The target is an osmotic signal transduction-like protein from Thermus, or possibly one domain of it: MEERMWIAEEKVSGARLEEICRMAGYTTSVDQDGDLVVHGDALKTLVVVNREKSVIHFACVFSFEPWVPEQDRLLFVNRVNDTTHVLRFSMKVQLPDILVVDYDLPFQGGVLESQIRFVLRLFHQGLPLLIALHGGAGLLR

The starting binder is a nanobody of 114 residues: QVQLVESGGGLVQVGGSLRLSCVVSGSRLYIYATGWYRQAPGKRREMVADIVFYQLIRYAGSVKGRFTISRDNAKKTSYLQMNNVKPEDTGVYYCRLLDDDDYWGQGTQVTVSS

The predicted pose of the binder on its target:
Amino acid sequence: MEERMWIAEEKVSGARLEEICRMAGYTTSVDQDGDLVVHGDALKTLVVVNREKSVIHFACVFSFEPWVPEQDRLLFVNRVNDTTHVLRFSMKVQLPDILVVDYDLPFQGGVLESQIRFVLRLFHQGLPLLIALHGGAGLLR
Amino acid sequence: QVQLVESGGGLVQVGGSLRLSCVVSGSRLYIYATGWYRQAPGKRREMVADIVFYQLIRYAGSVKGRFTISRDNAKKTSYLQMNNVKPEDTGVYYCRLLDDDDYWGQGTQVTVSS
Repeated sequence: MEERMWIAEEKVSGARLEEICRMAGYTTSVDQDGDLVVHGDALKTLVVVNREKSVIHFACVFSFEPWVPEQDRLLFVNRVNDTTHVLRFSMKVQLPDILVVDYDLPFQGGVLESQIRFVLRLFHQGLPLLIALHGGAGLLR
Repeated sequence: QVQLVESGGGLVQVGGSLRLSCVVSGSRLYIYATGWYRQAPGKRREMVADIVFYQLIRYAGSVKGRFTISRDNAKKTSYLQMNNVKPEDTGVYYCRLLDDDDYWGQGTQVTVSS
């Protein structure tokens, strides 16, 4: 029986998250802004503790190929959101050629390490497959 | 409140180099993007280079290979290194910071002379 590790709300930190990621087998780094970066085989995930909103923010970005019309970008975003659980796909209004994939994991009242590891698997193992399934390889750089 | 101050503009000869700086002050949670845009007389403002999220770096096709965007977080400064400049690089260069809000500097003039 695998032991569950509960993290009290006040003990959620970048250092704790880095430890969890490393123990799960990921390589990590800290960027110049102090944000945790988790390195997978196919992509990098930014992991930020937002205490104001009591969430752990996981994010990854892609750039659309320049020949992809805006309509096709929007249709792709809608298609992946229509068929995907947990992960959110969006295009920021101010950055219309960038695909953002993110998830905010609430930690108000505490959070399980297993929840954090699950989100990491969705990004690093699930996301490349999801993108390929919906024809993203021809749309994303 | 976030403020952006550009510097480093001026007159540069064709084929020359110039480095623009943008000092960022004020409070922010984290930065979605930082970038440089330019506007020539009678033209629309266009993206020159930006750094999106975790250092996804992008360049306009017209400057790729000649310009380099970078950031020094300790100095809270964004840089645009302009090499091998051309007459079409003439314009007002603006730095941009996107967090929850969209901030722009007042601009710095770059004039490329032959």

Residues are numbered sequentially along each chain, not by an antibody scheme. All structures and changes in binding described here come from computation rather than measurement.

The site combines hydrophobic strand residues, including Val37, Leu46, Val61, Ile98 and Val100, with largely polar loops around Asp33 and Gln94. Initially, the binder's CDR2 lies against the strands, CDR1 touches target Lys92, CDR3 meets target Gln94 and Leu95, and the framework reaches target Gln32 and Asp33.

## Mutant 1: F53L

Upon F53L, the complex is predicted to form more readily, and this mutant becomes the running best. In CDR2, Phe53 rests on target Val61 and Val100, whereas leucine sits among Leu46, Ala59, Cys60 and Val61. Binder Val52 also gains contact with Val61, although binder Asn73 loses its hydrogen bond to the target's Gln32 backbone. A smaller, branched side chain may fit these strands better than a flat ring.

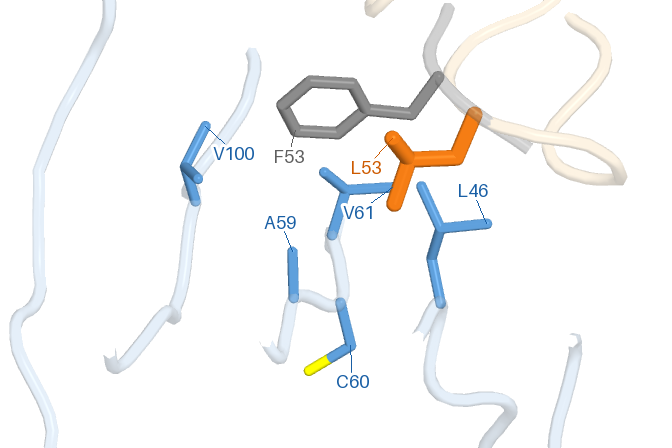
F53L, with the old side chain in gray, the new in orange, and target Leu46, Ala59, Cys60, Val61 and Val100 in blue. Throughout, dashed lines are the polar contacts of just the one model drawn; the text counts only contacts that most of the models share.

## Mutant 2: R58K

Once R58K is introduced, the binder is expected to bind far more loosely, so arginine stays. Arg58 in CDR2 forms a salt bridge with target Asp97 and lies against Ile98; the mutant cannot be placed reliably. Since lysine keeps the charge, arginine's reach and broad guanidinium group probably matter.

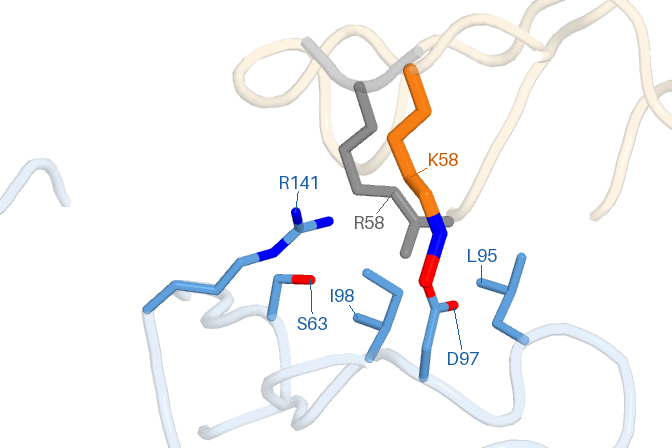
R58K beside target Ser63, Asp97 and Ile98.

## Mutant 3: Y54P/L98M

Predicted affinity for Y54P/L98M declines steeply from the running best, and neither substitution is kept. Binder Tyr54 had hydrogen-bonded to target Asp31 and touched Val37 and Leu46, while binder Leu98 met target Lys92, Gln94 and Leu95. No dependable complex emerges for the mutant. Proline may distort the CDR2 backbone, but its effect cannot be separated from methionine's.

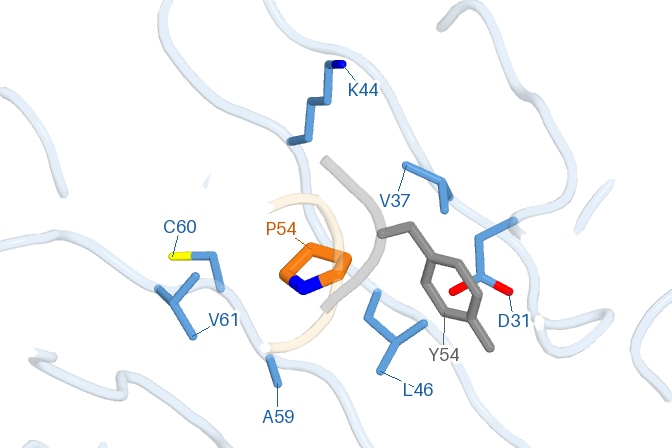
Y54P near target Asp31, Val37 and Leu46.

## Mutant 4: Y32F/A33S

According to the structural model, Y32F/A33S decreases binding, and the pair is dropped. In CDR1, Tyr32 had rested on target Lys92 and Val100, and Ala33 grazed Leu95. The binder now shifts, leaving neither new residue a steady partner and separating its Val52 from target Val61. Either substitution could be responsible.

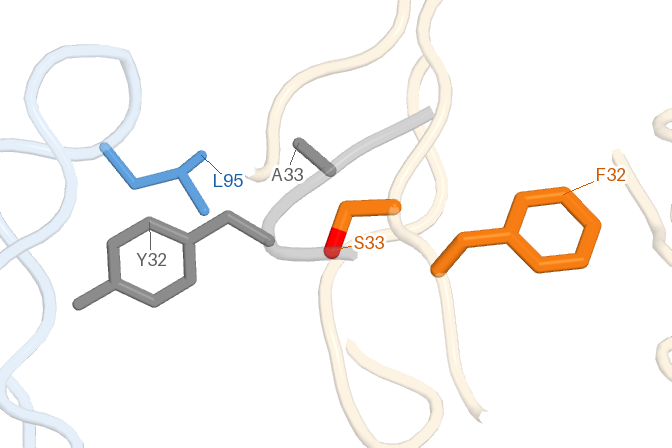
Y32F/A33S near target Leu95, with the old binder superimposed on the new pose.

## Mutant 5: Y30R

With Y30R, the modelled complex forms more readily, giving a new running best. Tyr30 in CDR1 lies against target Leu46, Val48 and His57; arginine instead forms salt bridges with Asp33 and Asp35. Binder Tyr54 meanwhile trades target Leu46 for Gln32. Pairing a positive charge with this acidic patch plausibly outweighs the lost packing.

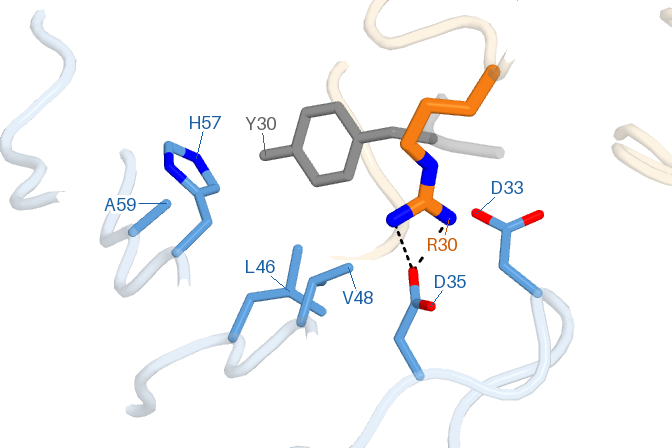
Y30R with target Asp33, Asp35, Leu46, Val48 and His57.

## Mutant 6: Y32F

Once Y32F is made alone, the binder is predicted to bind more tightly, and the substitution is carried forward. Tyr32 by now only brushes target His57 and Lys92, whereas phenylalanine nestles among Val61, Lys92, Leu95, Ile98 and Val100. Removing the hydroxyl probably makes the ring easier to bury. Binder Arg58 also gains a hydrogen bond to target Ser63. The earlier decline with Y32F/A33S may therefore reflect Ser33 or the absence of Arg30.

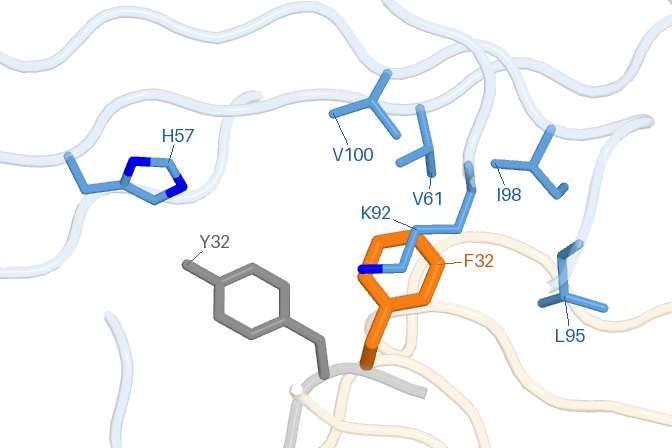
Y32F among target Val61, Lys92, Leu95, Ile98 and Val100.

## Mutant 7: D99W

Computed affinity for D99W falls far below the running best, so aspartate remains. Asp99 in CDR3 scarcely reaches target Lys92. Tryptophan contacts Lys92 and Val100, but binder Phe32 loses its hold on target Val61, Lys92 and Leu95. The bulky indole appears to compete with Phe32 for the same surface.

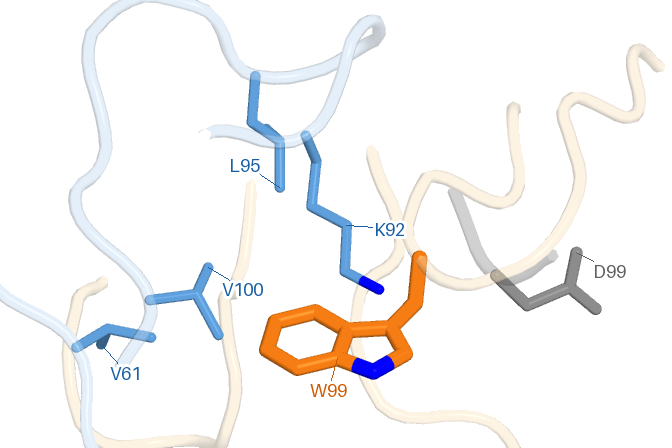
D99W beside target Val61, Lys92, Leu95 and Val100.

## Mutant 8: V52T

In the model, V52T greatly decreases binding and is discarded. Val52 in CDR2 sits against target Val61 and Ile98, while the mutant has no trustworthy bound position. Threonine is nearly the same shape, so the likely cost is a hydroxyl placed in a nonpolar contact.

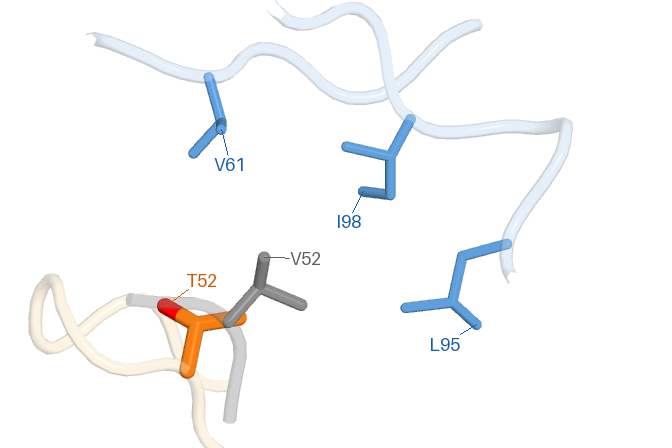
V52T, overlaid on the earlier design's pose, with target Val61, Leu95 and Ile98.

## Mutant 9: Y54S/L98I

Upon Y54S/L98I, the complex is expected to form more readily, and both substitutions enter the running best. Binder Tyr54 had spanned target Asp31, Gln32 and Asp33; serine keeps only Asp31. The binder's Ile98 touches target Gln94 and Leu95 as leucine did, while nearby Asp100 gains a backbone hydrogen bond to Gln94 and Asp102 settles against it. Better seating of CDR3 may explain the gain, but neither substitution can be credited alone.

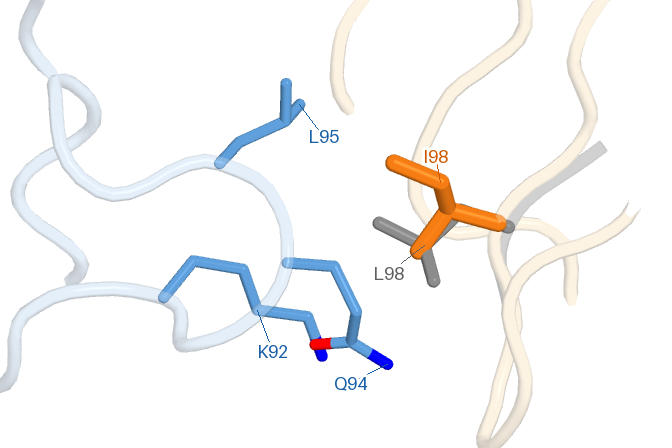
L98I beside target Lys92, Gln94 and Leu95.

## Mutant 10: F32Y

Once F32Y restores tyrosine, the modelled binder holds the target more loosely, so phenylalanine stays. The ring keeps target Lys92 but loses Val61, Ile98 and Val100. This reversal supports the inference that a hydroxyl suits the hydrophobic patch poorly.

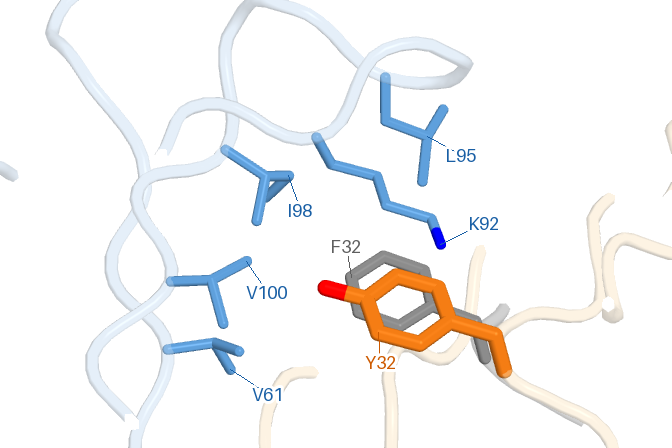
F32Y with target Val61, Lys92, Ile98 and Val100.

## Mutant 11: S54A

Predicted affinity for S54A shows essentially no departure from the running best, which retains serine. Both CDR2 residues touch target Asp31, suggesting that the serine hydroxyl contributes little.

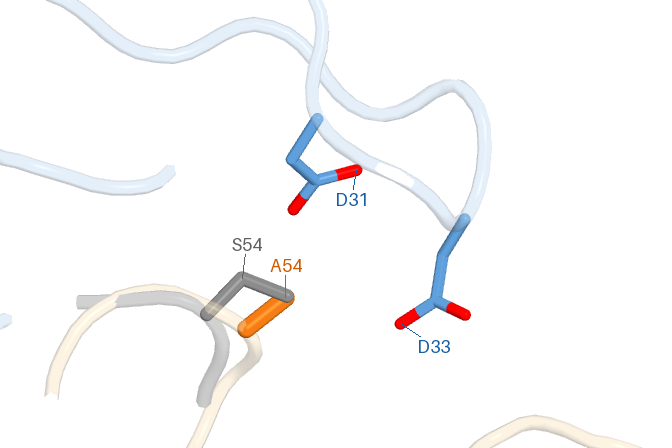
S54A near target Asp31 and Asp33.

## Mutant 12: F32S

The structural model indicates that F32S decreases binding, and it is not kept. Serine only grazes target Lys92, giving up the ring's contacts with Val61, Ile98 and Val100, and binder Val52 also leaves Val61. A small polar side chain presumably cannot cover this patch.

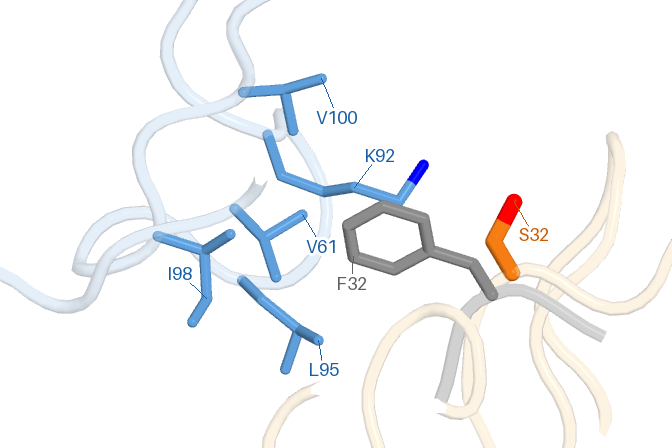
F32S with target Val61, Lys92, Ile98 and Val100.

## Mutant 13: D102K

With D102K, the complex is predicted to form far less readily, so aspartate is retained. Asp102 in CDR3 rests against target Gln94, which lysine hardly reaches. That small difference does not explain so large a decline; the charge reversal may disturb CDR3 itself.

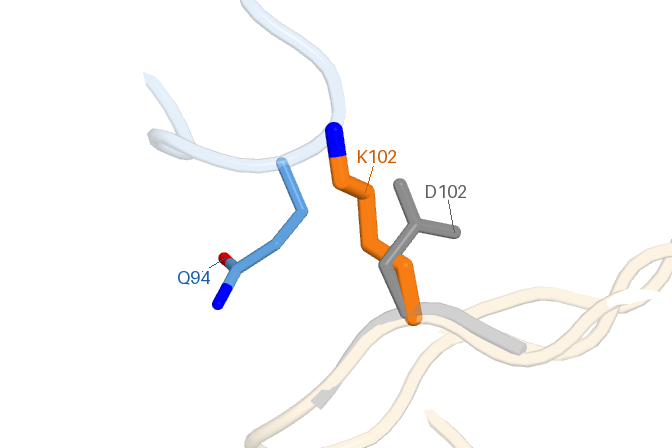
D102K beside target Gln94.

## Mutant 14: R30T/F32Q

Once R30T/F32Q is introduced, the binder is expected to bind much more loosely, and the running best stands. Thr30 finds no stable contact to replace arginine's salt bridge with target Asp35. Binder Gln32 hydrogen-bonds to target Lys92 but lacks the ring's hydrophobic contacts, and CDR2 loses contacts with target Val61 and Ser63. Both substitutions may contribute.

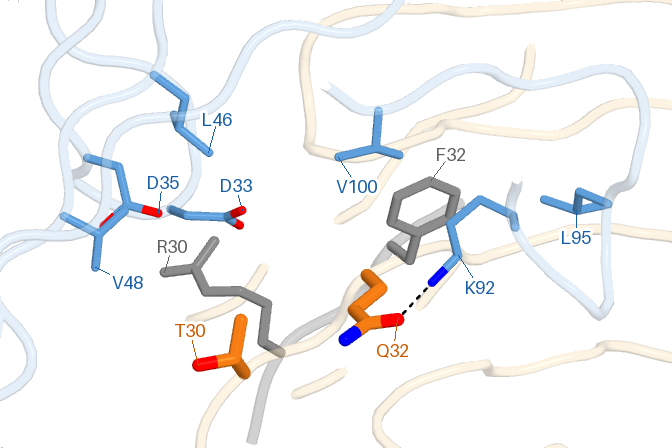
R30T/F32Q with target Asp33, Asp35, Lys92 and Val100.

## Mutant 15: Q55Y

Computed affinity for Q55Y is about level with the running best, which is unchanged. Gln55 in CDR2 hydrogen-bonds to the target backbone at Ala59; tyrosine bonds to the backbone at Lys44 and Val61 and lies against both residues. The contacts do not show why this brings no net gain.

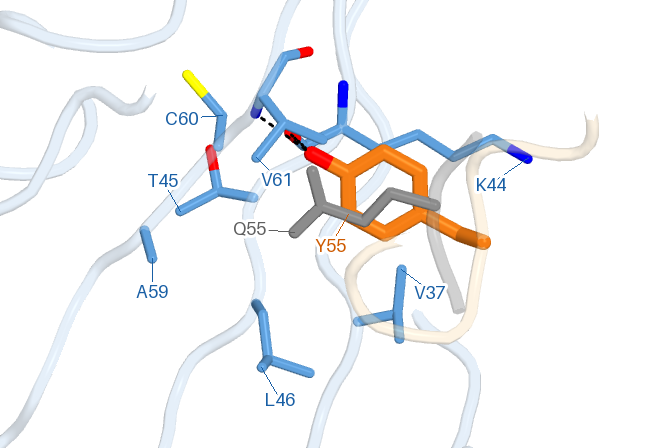
Q55Y near target Lys44, Ala59 and Val61.

## Mutant 16: Q55I

According to the model, Q55I increases binding and is adopted. Isoleucine exchanges the hydrogen bond to target Ala59 for packing against Val37, Lys44, Leu46, Cys60 and Val61, although binder Arg71 loses its salt bridge with target Asp33. A compact aliphatic side chain seems to suit these strands better than glutamine or tyrosine.

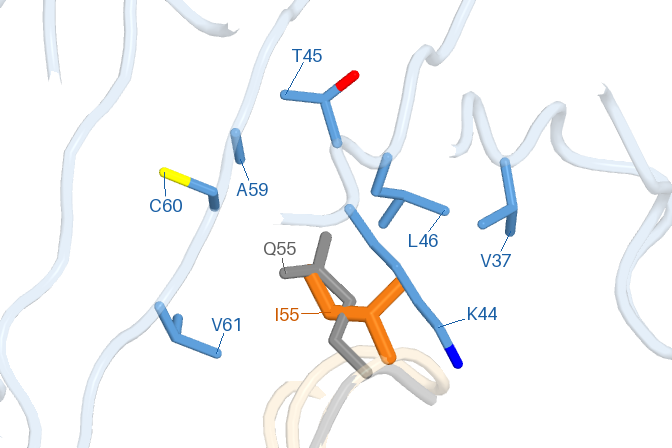
Q55I among target Val37, Lys44, Leu46, Cys60 and Val61.

## What the predictions favor

The best design overall carries Y30R/Y32F/F53L/Y54S/Q55I/L98I and is predicted to bind far better than the starting nanobody, with a confidently modelled interface.

Its sequence is: QVQLVESGGGLVQVGGSLRLSCVVSGSRLRIFATGWYRQAPGKRREMVADIVLSILIRYAGSVKGRFTISRDNAKKTSYLQMNNVKPEDTGVYYCRLIDDDDYWGQGTQVTVSS

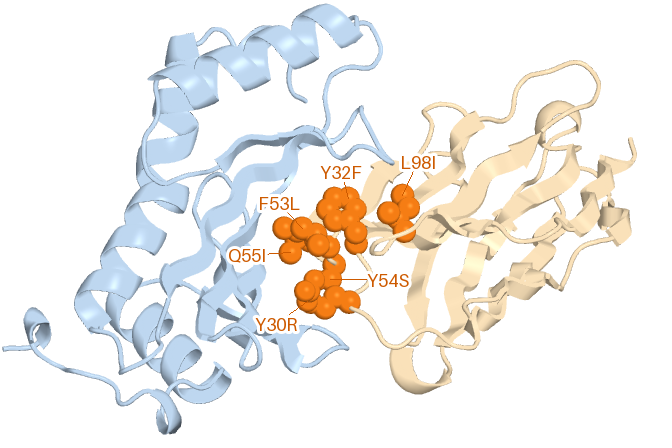
The whole final complex, with the target in pale blue, the binder in pale orange, and side chains that differ from the start as orange spheres.

The predictions favor a hydrophobic core around target Val61, built from binder Phe32 and the aliphatic Val52, Leu53, Ile55 and Leu56. Beside it, position 54 accepts serine or alanine. At the edges, they favor binder Arg58 against target Asp97 and Ser63, and a CDR3 that holds target Gln94 through Arg96, Ile98, Asp100 and Asp102. Arginine is also preferred at binder position 30, near the target's acidic patch, although its salt bridges are not evident in the final model.

The substitutions to avoid, on these predictions, are polar side chains at binder positions 32 and 52, tryptophan at 99, lysine at 58 or 102 and, less certainly, proline at 54.